Side-chain swaps in a nanobody against FliT

The target is the flagellar protein FliT from Pseudomonadota.

Target sequence: MNSLELISLYENVAVITGNMLEAARSGNWELLEQLENDCSSRVQTIRESEIPFDLPADMRDKKVRIIKKILADDKEIRDITEPWMAQLSDLMKNSSTNRKLSNAYGAGSSA

Starting nanobody, numbered sequentially along the chain: QVQLQESGGGLVQAGGSLRLSCAASGTDFRILVAGWYRQAPGKEREFVAAIGLFGRTKYADSVKGRFTISRDNAKNTVYLQMNSLKPEDTAVYYCAVLAAKLGSLEPYAYWGQGTQVTVSS

Computed backbone of the complex, before any changes:
């Protein structure tokens, strides 16, 4: 793999993360999952293909700018989705109502 | 609208393993985050593990290194692999999820009926 091909892989990831942010903002959760799977596959390709050698300075600077954009989009996506993880964890730790419901569930869940 | 079915509990010897499953059913929904908690008789509910939309996990200190949470989004199923089980792990294990309808930014919480795990010494 040459340096232009490597930069193109990073550019493709940046496009995917931008689309992921838009999907998260619109509640398009099915598209978000598909894009995340695609993103993970492309990131793995970069990991397997990247050879530790010097890039030309302009290419290295371009790579850094693309990575910063990817990380900025990732941060916004996490700002949308991370509160859910904390909410579920707190609900699971602290709900006395769920203690009462747990004692009843085996007897009468309508499902 | 979303219903959860836990399975995989049972009686196991100390040091053994069990795999719990939580299958979610319903229409036009997505699990955003999911988790497991447990309750032993006479004790408060205890957080066990949670997994986010992109696979980021959290664990209670008491289970780190022994339990692994995972999810299979194609099957709408969440798993808890429990290794090196101890008598202290004996409890009813409950699955919980935050799920949303496609196109909605408002998630709702859903709870399972529980599955018994008993670890004998």
């Amino acid at each position: 793999m040459n340096s232009l091909e490597l930069i193109s892989l990073y550019e493709n990831v940046a496009v995917i993360t931008g689309n992921m942010l838009e999907a998260a903002r619109s509640g398009n959760w099915e598209l978000l999952e598909q894009l995340e799977n695609d993103c993970s596959s492309r990131v793995q390709t970069i990991r397997e293909s990247e050879i530790p050698f010097d890039l030309p300075a302009d290419m290295r600077d371009k790579k850094v700018r693309i990575i910063k954009k990817i990380l900025a989009d990732d941060k916004e996506i996490r700002d949308i989705t991370e509160p859910w993880m904390a909410q579920l964890s707190d609900l699971m730790k602290n709900s006395s109502t769920n203690r009462k419901l747990s004692n009843a569930y085996g007897a009468g869940s309508s499902a | 609208q979303v219903q959860l079915q836990e399975s995989g509990g049972g009686l196991v010897q100390a040091g053994g393993s069990l795999r719990l499953s939580c299958a979610a059913s319903g229409t036009d929904f997505r699990i955003l985050v999911a988790g497991w908690y447990r309750q032993a008789p006479g004790k408060e509910r205890e957080f066990v593990a949670a997994i986010g939309l992109f696979g980021r996990t959290k664990y209670a200190d008491s289970v780190k290194g022994r339990f692994t949470i995972s999810r299979d989004n194609a099957k709408n199923t969440v798993y808890l692999q429990m290794n090196s089980l101890k008598p202290e792990d004996t409890a009813v294990y409950y699955c919980a999820v935050l799920a949303a309808k496609l196109g909605s930014l408002e998630p709702y919480a859903y709870w399972g009926q529980g599955t018994q795990v008993t670890v004998s010494s």

All structures and binding effects here are computed rather than measured, and may be mistaken.

Mutant 1. Swapping the binder's serine 104 to tryptophan leaves predicted target engagement comparable to that of the starting design. This CDR3 residue hydrogen bonds to target Trp29 through its backbone, which tryptophan does too. The pose shifts, and binder Leu105 trades target Trp29 for Ser26, to no net advantage. The starting sequence remains the working design.

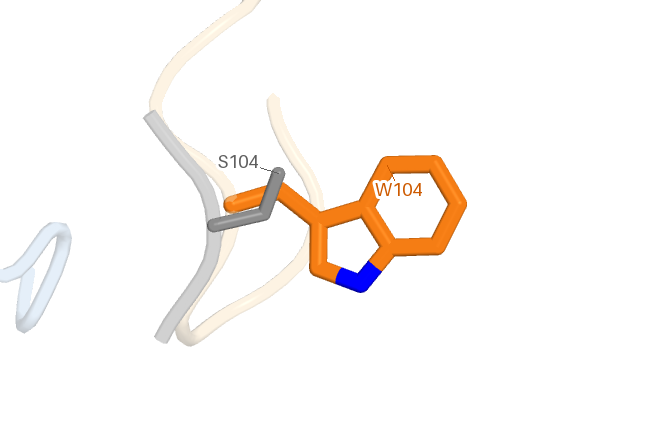
Serine 104 to tryptophan, with the old side chain gray and the new one orange; target residues, blue in close-ups, are too distant to appear here. The close-ups each come from a single predicted structure, whose polar contacts are dashed; the text goes by what most predictions agree on, which may be fewer bonds.

Mutant 2. With glycine 103 to proline, the binder is predicted to hold the target far less firmly. Gly103, in CDR3, makes a main-chain hydrogen bond to the backbone of target Gly27, and the mutant cannot be placed reliably on FliT. Proline has no amide hydrogen and restricts the backbone, either of which could disrupt this part of the loop.

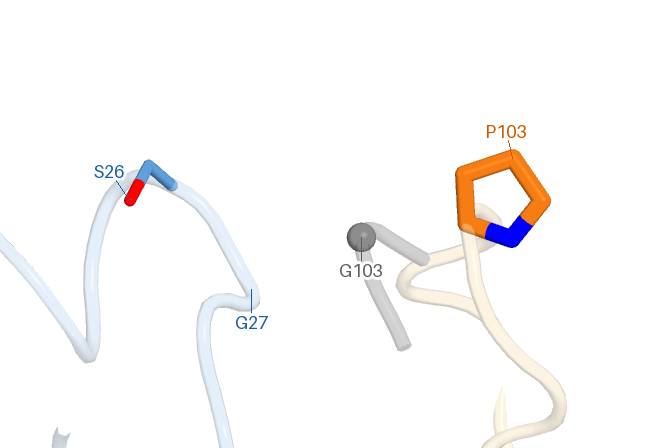
Glycine 103 to proline, laid onto the earlier design's pose beside target Ser26 and Gly27.

Mutant 3. Following the swap of serine 104 to threonine, the complex shows essentially unchanged predicted binding. The backbone hydrogen bond to target Trp29 survives again. Since both a small branched residue and a large aromatic one are tolerated, the side chain probably matters little here. The working design keeps serine.

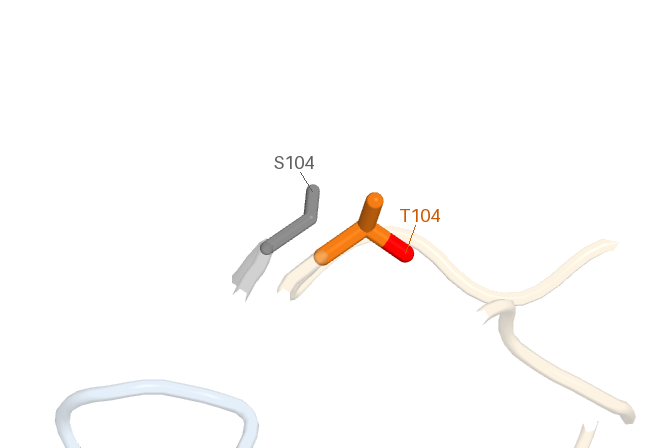
Serine 104 to threonine, with no target residue near enough to draw.

Mutant 4. Changing leucine 32 to glutamine and phenylalanine 54 to tyrosine reduces predicted engagement. In CDR1, Gln32 still lies against target Trp29 and Trp84, and in CDR2, Tyr54 keeps the contacts with target Met20, Leu32, Glu36 and Ile77. Both swaps put polar groups into largely hydrophobic surroundings, so the cost may lie in stripping them of water, though their shares cannot be separated.

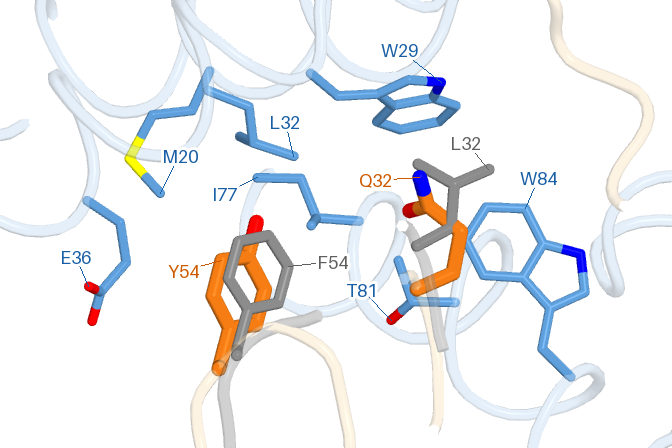
Leucine 32 to glutamine and phenylalanine 54 to tyrosine, among target Met20, Trp29, Leu32, Ile77 and Trp84.

Mutant 5. With leucine 32 to isoleucine and leucine 105 to proline, the modelled binder holds FliT less firmly. Ile32 retains both target tryptophans, but where Leu105 in CDR3 rests on target Arg25 and Trp29, proline only grazes Gly27 and Trp29. The pose shifts, and new contacts, including a hydrogen bond from binder Tyr37 to target Ser89, do not compensate. Lost loop packing is one plausible cause.

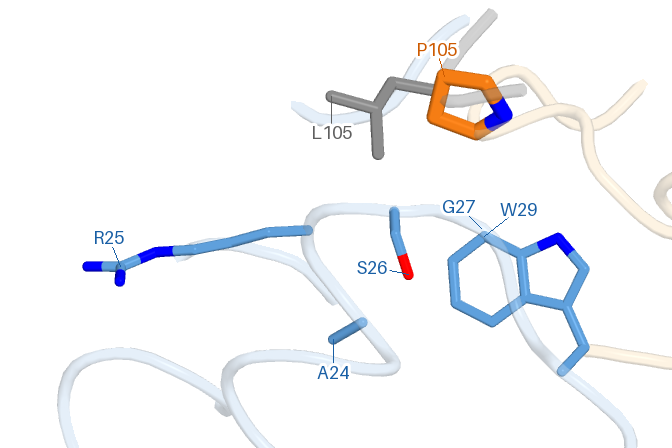
Leucine 105 to proline, near target Arg25, Gly27 and Trp29.

Mutant 6. After glycine 35 to valine, the complex shows impaired predicted binding. This CDR1 glycine scarcely reaches target Leu88, whereas valine packs against it. Other contacts appear as well, although framework Arg45 loses target Met92. The contacts do not clearly explain the decline; perhaps the added bulk disturbs how this face of the nanobody sits.

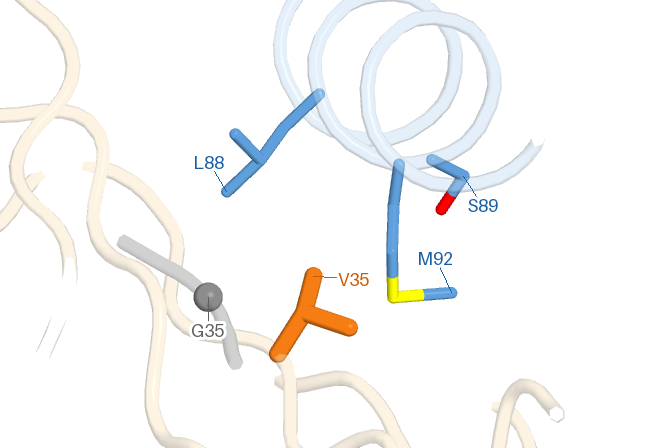
Glycine 35 to valine, facing target Leu88, Ser89 and Met92.

Mutant 7. The predicted effect of lysine 58 to alanine with leucine 105 to phenylalanine is a large drop in engagement. In the working design, Lys58 in CDR2 leans on target Met85, and Leu105 on target Arg25 and Trp29. The mutant has no dependable pose, so lost packing at one site and crowding at the other are only guesses.

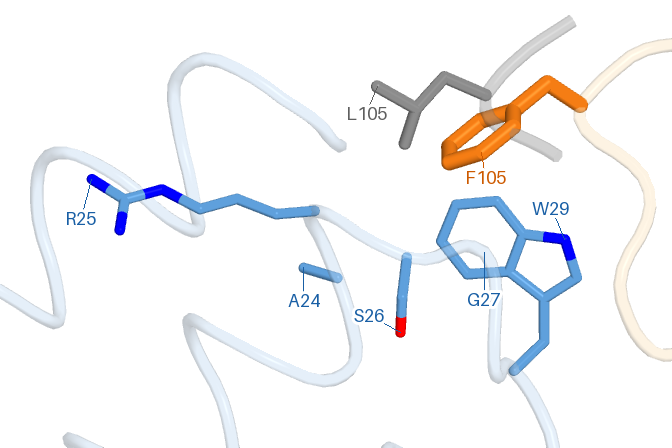
Leucine 105 to phenylalanine, beside target Ala24, Arg25 and Trp29.

Mutant 8. With phenylalanine 54 to tyrosine and arginine 56 to lysine, the binder is expected to grip less firmly. Both CDR2 swaps are conservative: the ring keeps its neighbours, and lysine preserves the salt bridge to target Glu82. The contacts therefore offer no explanation. Tyr54 also features in mutant 4, which casts suspicion on its hydroxyl, but neither mutant tests it alone.

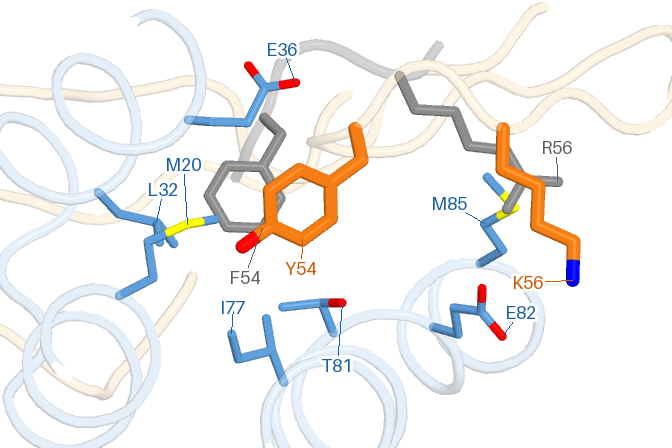
Phenylalanine 54 to tyrosine and arginine 56 to lysine, with target Met20, Leu32, Glu36, Ile77 and Glu82.

Mutant 9. Following alanine 50 to methionine and glycine 103 to threonine, computed binding is impaired. Met50, in CDR2, keeps target Met85 and extends to Leu88, but Thr103 loses the backbone hydrogen bond to target Gly27, and the pose moves. Taken with the proline result, this suggests that the loop needs glycine, although the larger Met50 could also contribute.

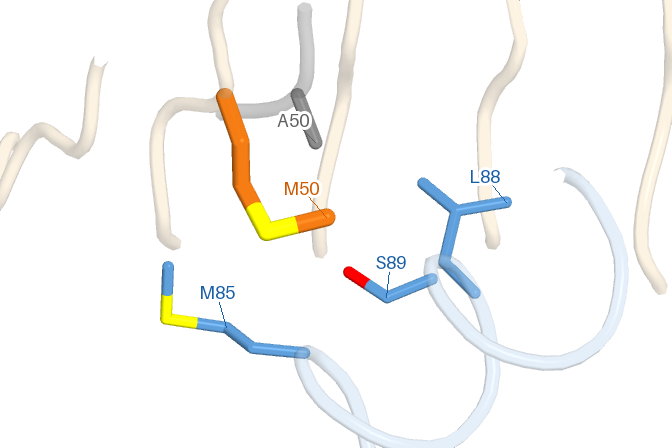
Alanine 50 to methionine, against target Met85, Leu88 and Ser89.

Mutant 10. Swapping leucine 102 to glutamate improves predicted engagement. The CDR3 leucine only brushes the target, whereas glutamate packs against target Trp29 and Glu30 and hydrogen bonds to the backbone of both. Binder Lys101 adds a backbone hydrogen bond to target Trp29. These target residues begin a helix, where free amide groups suit a carboxylate, and such capping probably outweighs repulsion from target Glu30. Glu102 enters the working design.

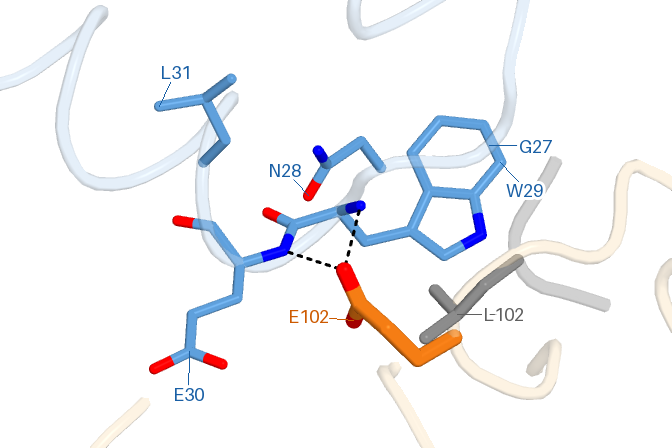
Leucine 102 to glutamate, beside target Asn28, Trp29 and Glu30.

Mutant 11. With glycine 52 to serine and leucine 53 to valine, the binder is predicted to hold the target more firmly. Both CDR2 positions go from marginal contact to packing, Ser52 on target Thr81 and Val53 on target Leu32 and Trp84. As the pose shifts, binder Arg30 gains a salt bridge to target Glu30, Tyr37 hydrogen bonds to target Ser89, and Phe54 exchanges target Glu36 for Leu21. Binder Arg56 loses its bridge to target Glu82, and Asn73 its hydrogen bond to target Glu33. The benefit may come from this overall reseating, and both swaps are carried forward.

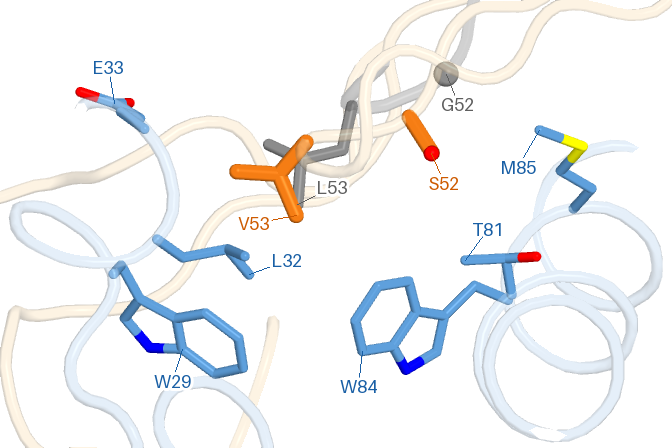
Glycine 52 to serine and leucine 53 to valine, with target Leu32, Thr81, Trp84 and Met85.

Mutant 12. After arginine 30 to tyrosine and alanine 109 to leucine, the modelled complex shows weaker binding. Tyr30, in CDR1, packs against target Trp29, Glu30 and Glu33 but cannot replace arginine's salt bridges to the glutamates. In CDR3, residue 109 moves from target Leu101 to Leu88, and binder Tyr37 loses its bond to target Ser89. Removing a positive charge from an acidic patch is a likely contributor.

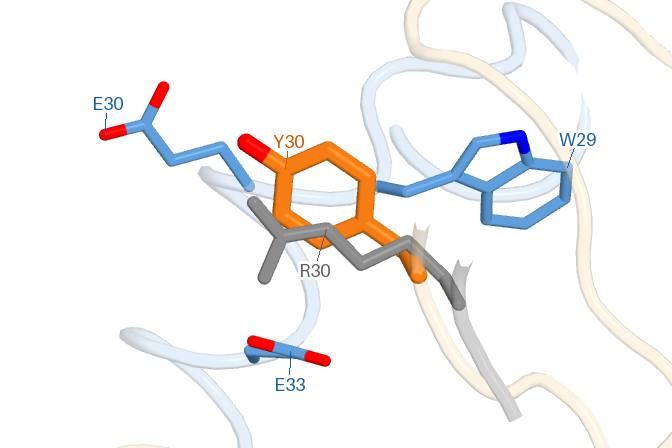
Arginine 30 to tyrosine, facing target Trp29, Glu30 and Glu33.

Mutant 13. Changing arginine 30 to phenylalanine and valine 53 to leucine sharply reduces predicted engagement. The salt bridges from position 30 vanish again, and Leu53 keeps target Leu32 but loses Trp84. Binder Phe54 also slips off target Leu21 and Ala24. Charge pairing and hydrophobic fit both seem to suffer, and the return of Arg56's bridge to target Glu82 does not rescue the mutant.

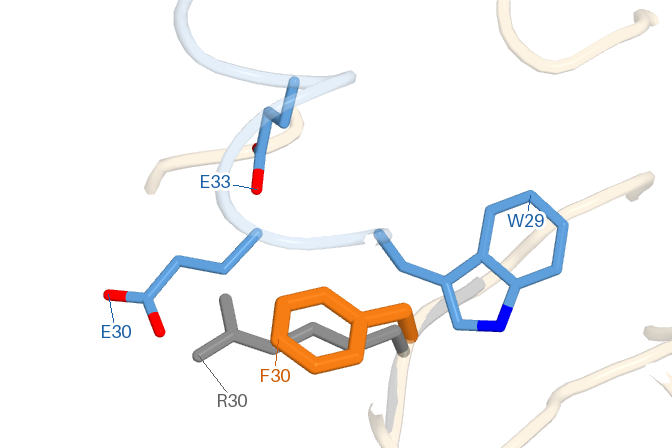
Arginine 30 to phenylalanine, facing target Trp29, Glu30 and Glu33.

Mutant 14. With glutamate 102 to leucine, the binder's predicted hold is far weaker. Leucine still touches target Glu30, but its side chain cannot hydrogen bond to the backbone there or at target Trp29. The pose shifts, taking binder Ser52 off target Thr81 and Val53 off target Leu32. This lone reversal supports the idea that the helix cap anchors the wider interface.

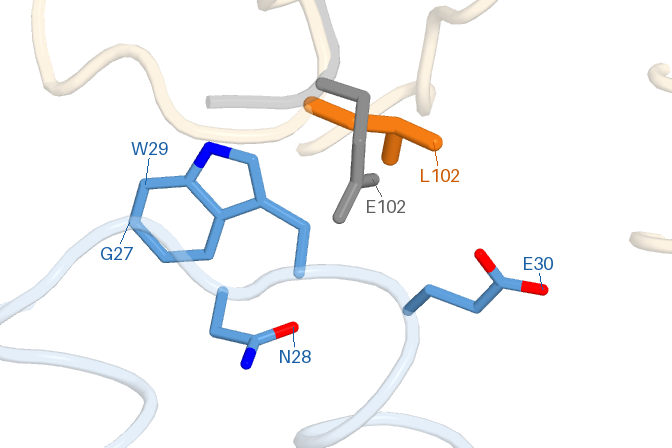
Glutamate 102 to leucine, beside target Gly27, Asn28, Trp29 and Glu30.

Mutant 15. Following serine 52 to glycine and arginine 56 to aspartate, the complex shows poorer predicted binding. In the working design, Ser52 meets target Thr81, while Arg56 now pairs with target Asp74 and lies along Ile77. Both replacements merely skim target Met85, and the pose shifts, recovering some starting contacts. A short acidic side chain plausibly suits this spot poorly, but the loss of serine may matter too.

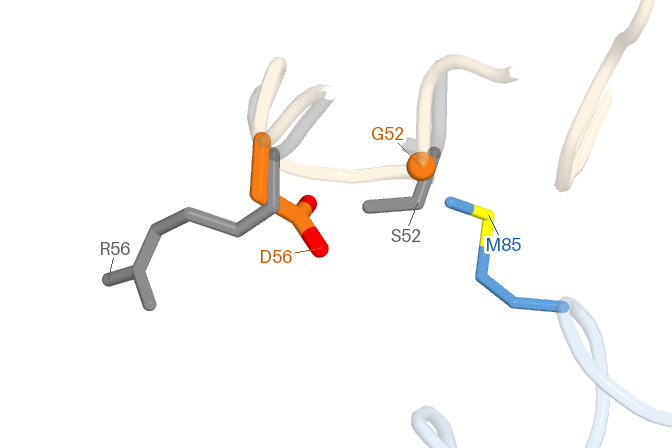
Serine 52 to glycine and arginine 56 to aspartate near target Met85, with the old binder laid onto the new pose.

Mutant 16. The computed effect of phenylalanine 54 to leucine with leucine 98 to tyrosine is reduced engagement. Phe54 fills a pocket lined by target Met20, Leu21, Ala24, Leu32, Ile77, Ile80, Thr81 and Trp84, of which leucine reaches only Leu32 and Ile77. In the shifted pose, Tyr98 in CDR3 keeps target Trp84 and trades Leu101 for Gln87 and Leu88. An underfilled pocket is a reasonable reading, though neither swap is isolated.

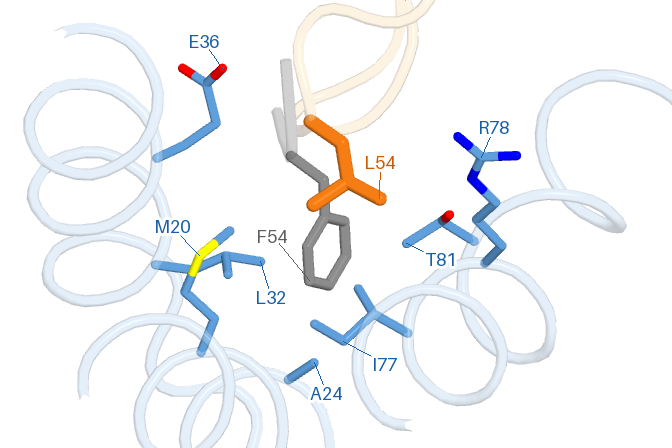
Phenylalanine 54 to leucine, among target Met20, Ala24, Leu32, Ile77 and Thr81.

Mutant 17. With valine 33 to leucine and serine 104 to methionine, the binder is expected to hold FliT more firmly. Leu33, in CDR1, keeps target Trp84 and Met85 and also reaches Leu88, while Met104 retains the backbone bond to target Trp29. Framework Phe47 gains target Met85 as binder Lys58 leaves it; Ser52 loses target Thr81, and Leu105 loses target Trp29. Fuller packing along the helix could explain the gain, but the credit belongs to the pair, and both join the working design.

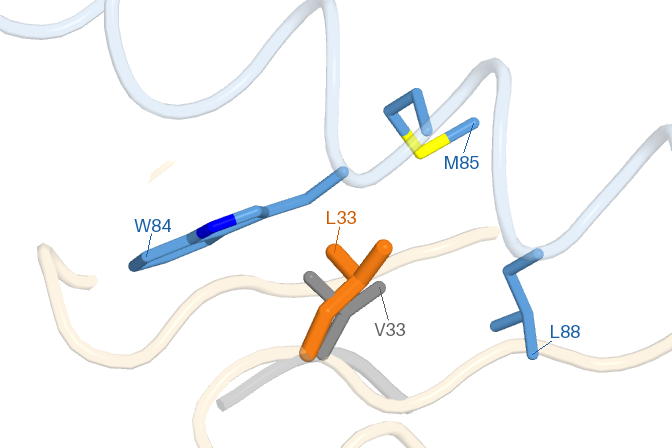
Valine 33 to leucine, against target Trp84, Met85 and Leu88.

Mutant 18. After lysine 58 to valine and glutamate 102 to tryptophan, predicted binding is severely impaired. No trustworthy pose emerges, so only the old contacts can guide us. Lys58 has no stable partner by now, whereas Glu102 bonds to the backbone of target Trp29 and Glu30. Tryptophan cannot accept those bonds, which fits the leucine result, although a cost from Val58 cannot be excluded.

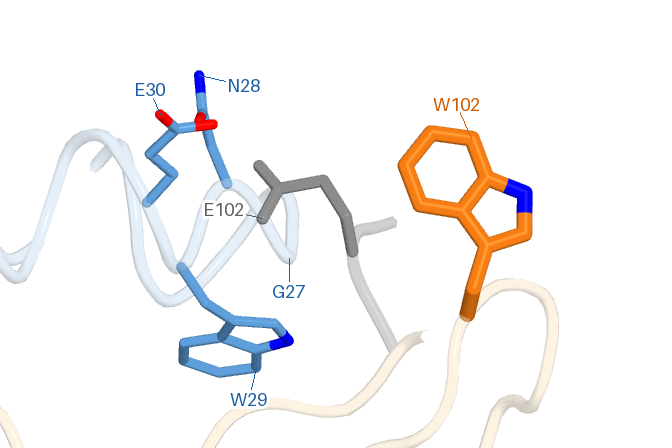
Glutamate 102 to tryptophan, laid onto the earlier design's pose beside target Gly27, Asn28, Trp29 and Glu30.

The best design overall is mutant 17, which differs from the start in carrying Leu33, Ser52, Val53, Glu102 and Met104. It is predicted to bind far better than the starting nanobody, and its interface is modelled with confidence.

Final sequence: QVQLQESGGGLVQAGGSLRLSCAASGTDFRILLAGWYRQAPGKEREFVAAISVFGRTKYADSVKGRFTISRDNAKNTVYLQMNSLKPEDTAVYYCAVLAAKEGMLEPYAYWGQGTQVTVSS

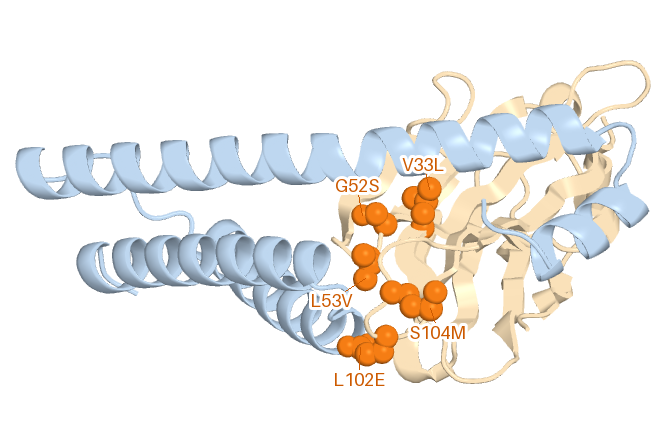
The whole final complex, with FliT pale blue, the nanobody pale orange and the side chains that differ from the start as orange spheres.

Against FliT, the predictions favor a CDR3 that meets the target backbone from Gly27 to Glu30. Glutamate at binder position 102 and glycine at 103 have the clearest support, each from single swaps. Position 104 bonds through its main chain and accepts varied side chains.

They also favor well-fitted hydrophobic packing: phenylalanine at binder position 54 in the pocket between helices, leucine at 32 against target Trp29 and Trp84, and leucine at 33 along target Trp84, Met85 and Leu88. Serine at 52 and valine at 53 are favored as a pair. Around this core, arginines at binder positions 30 and 56 match target Glu30, Glu33 and Asp74, while framework Tyr37, Arg45 and Trp111, never varied, cover target Met92.

The changes to avoid, by these predictions, are a hydrophobic residue at 102, proline at 103 and valine in place of Gly35. Paired swaps argue more tentatively against polar groups at 32 and 54, a smaller side chain at 54, replacing Leu105, or removing the positive charge at 30 or 56.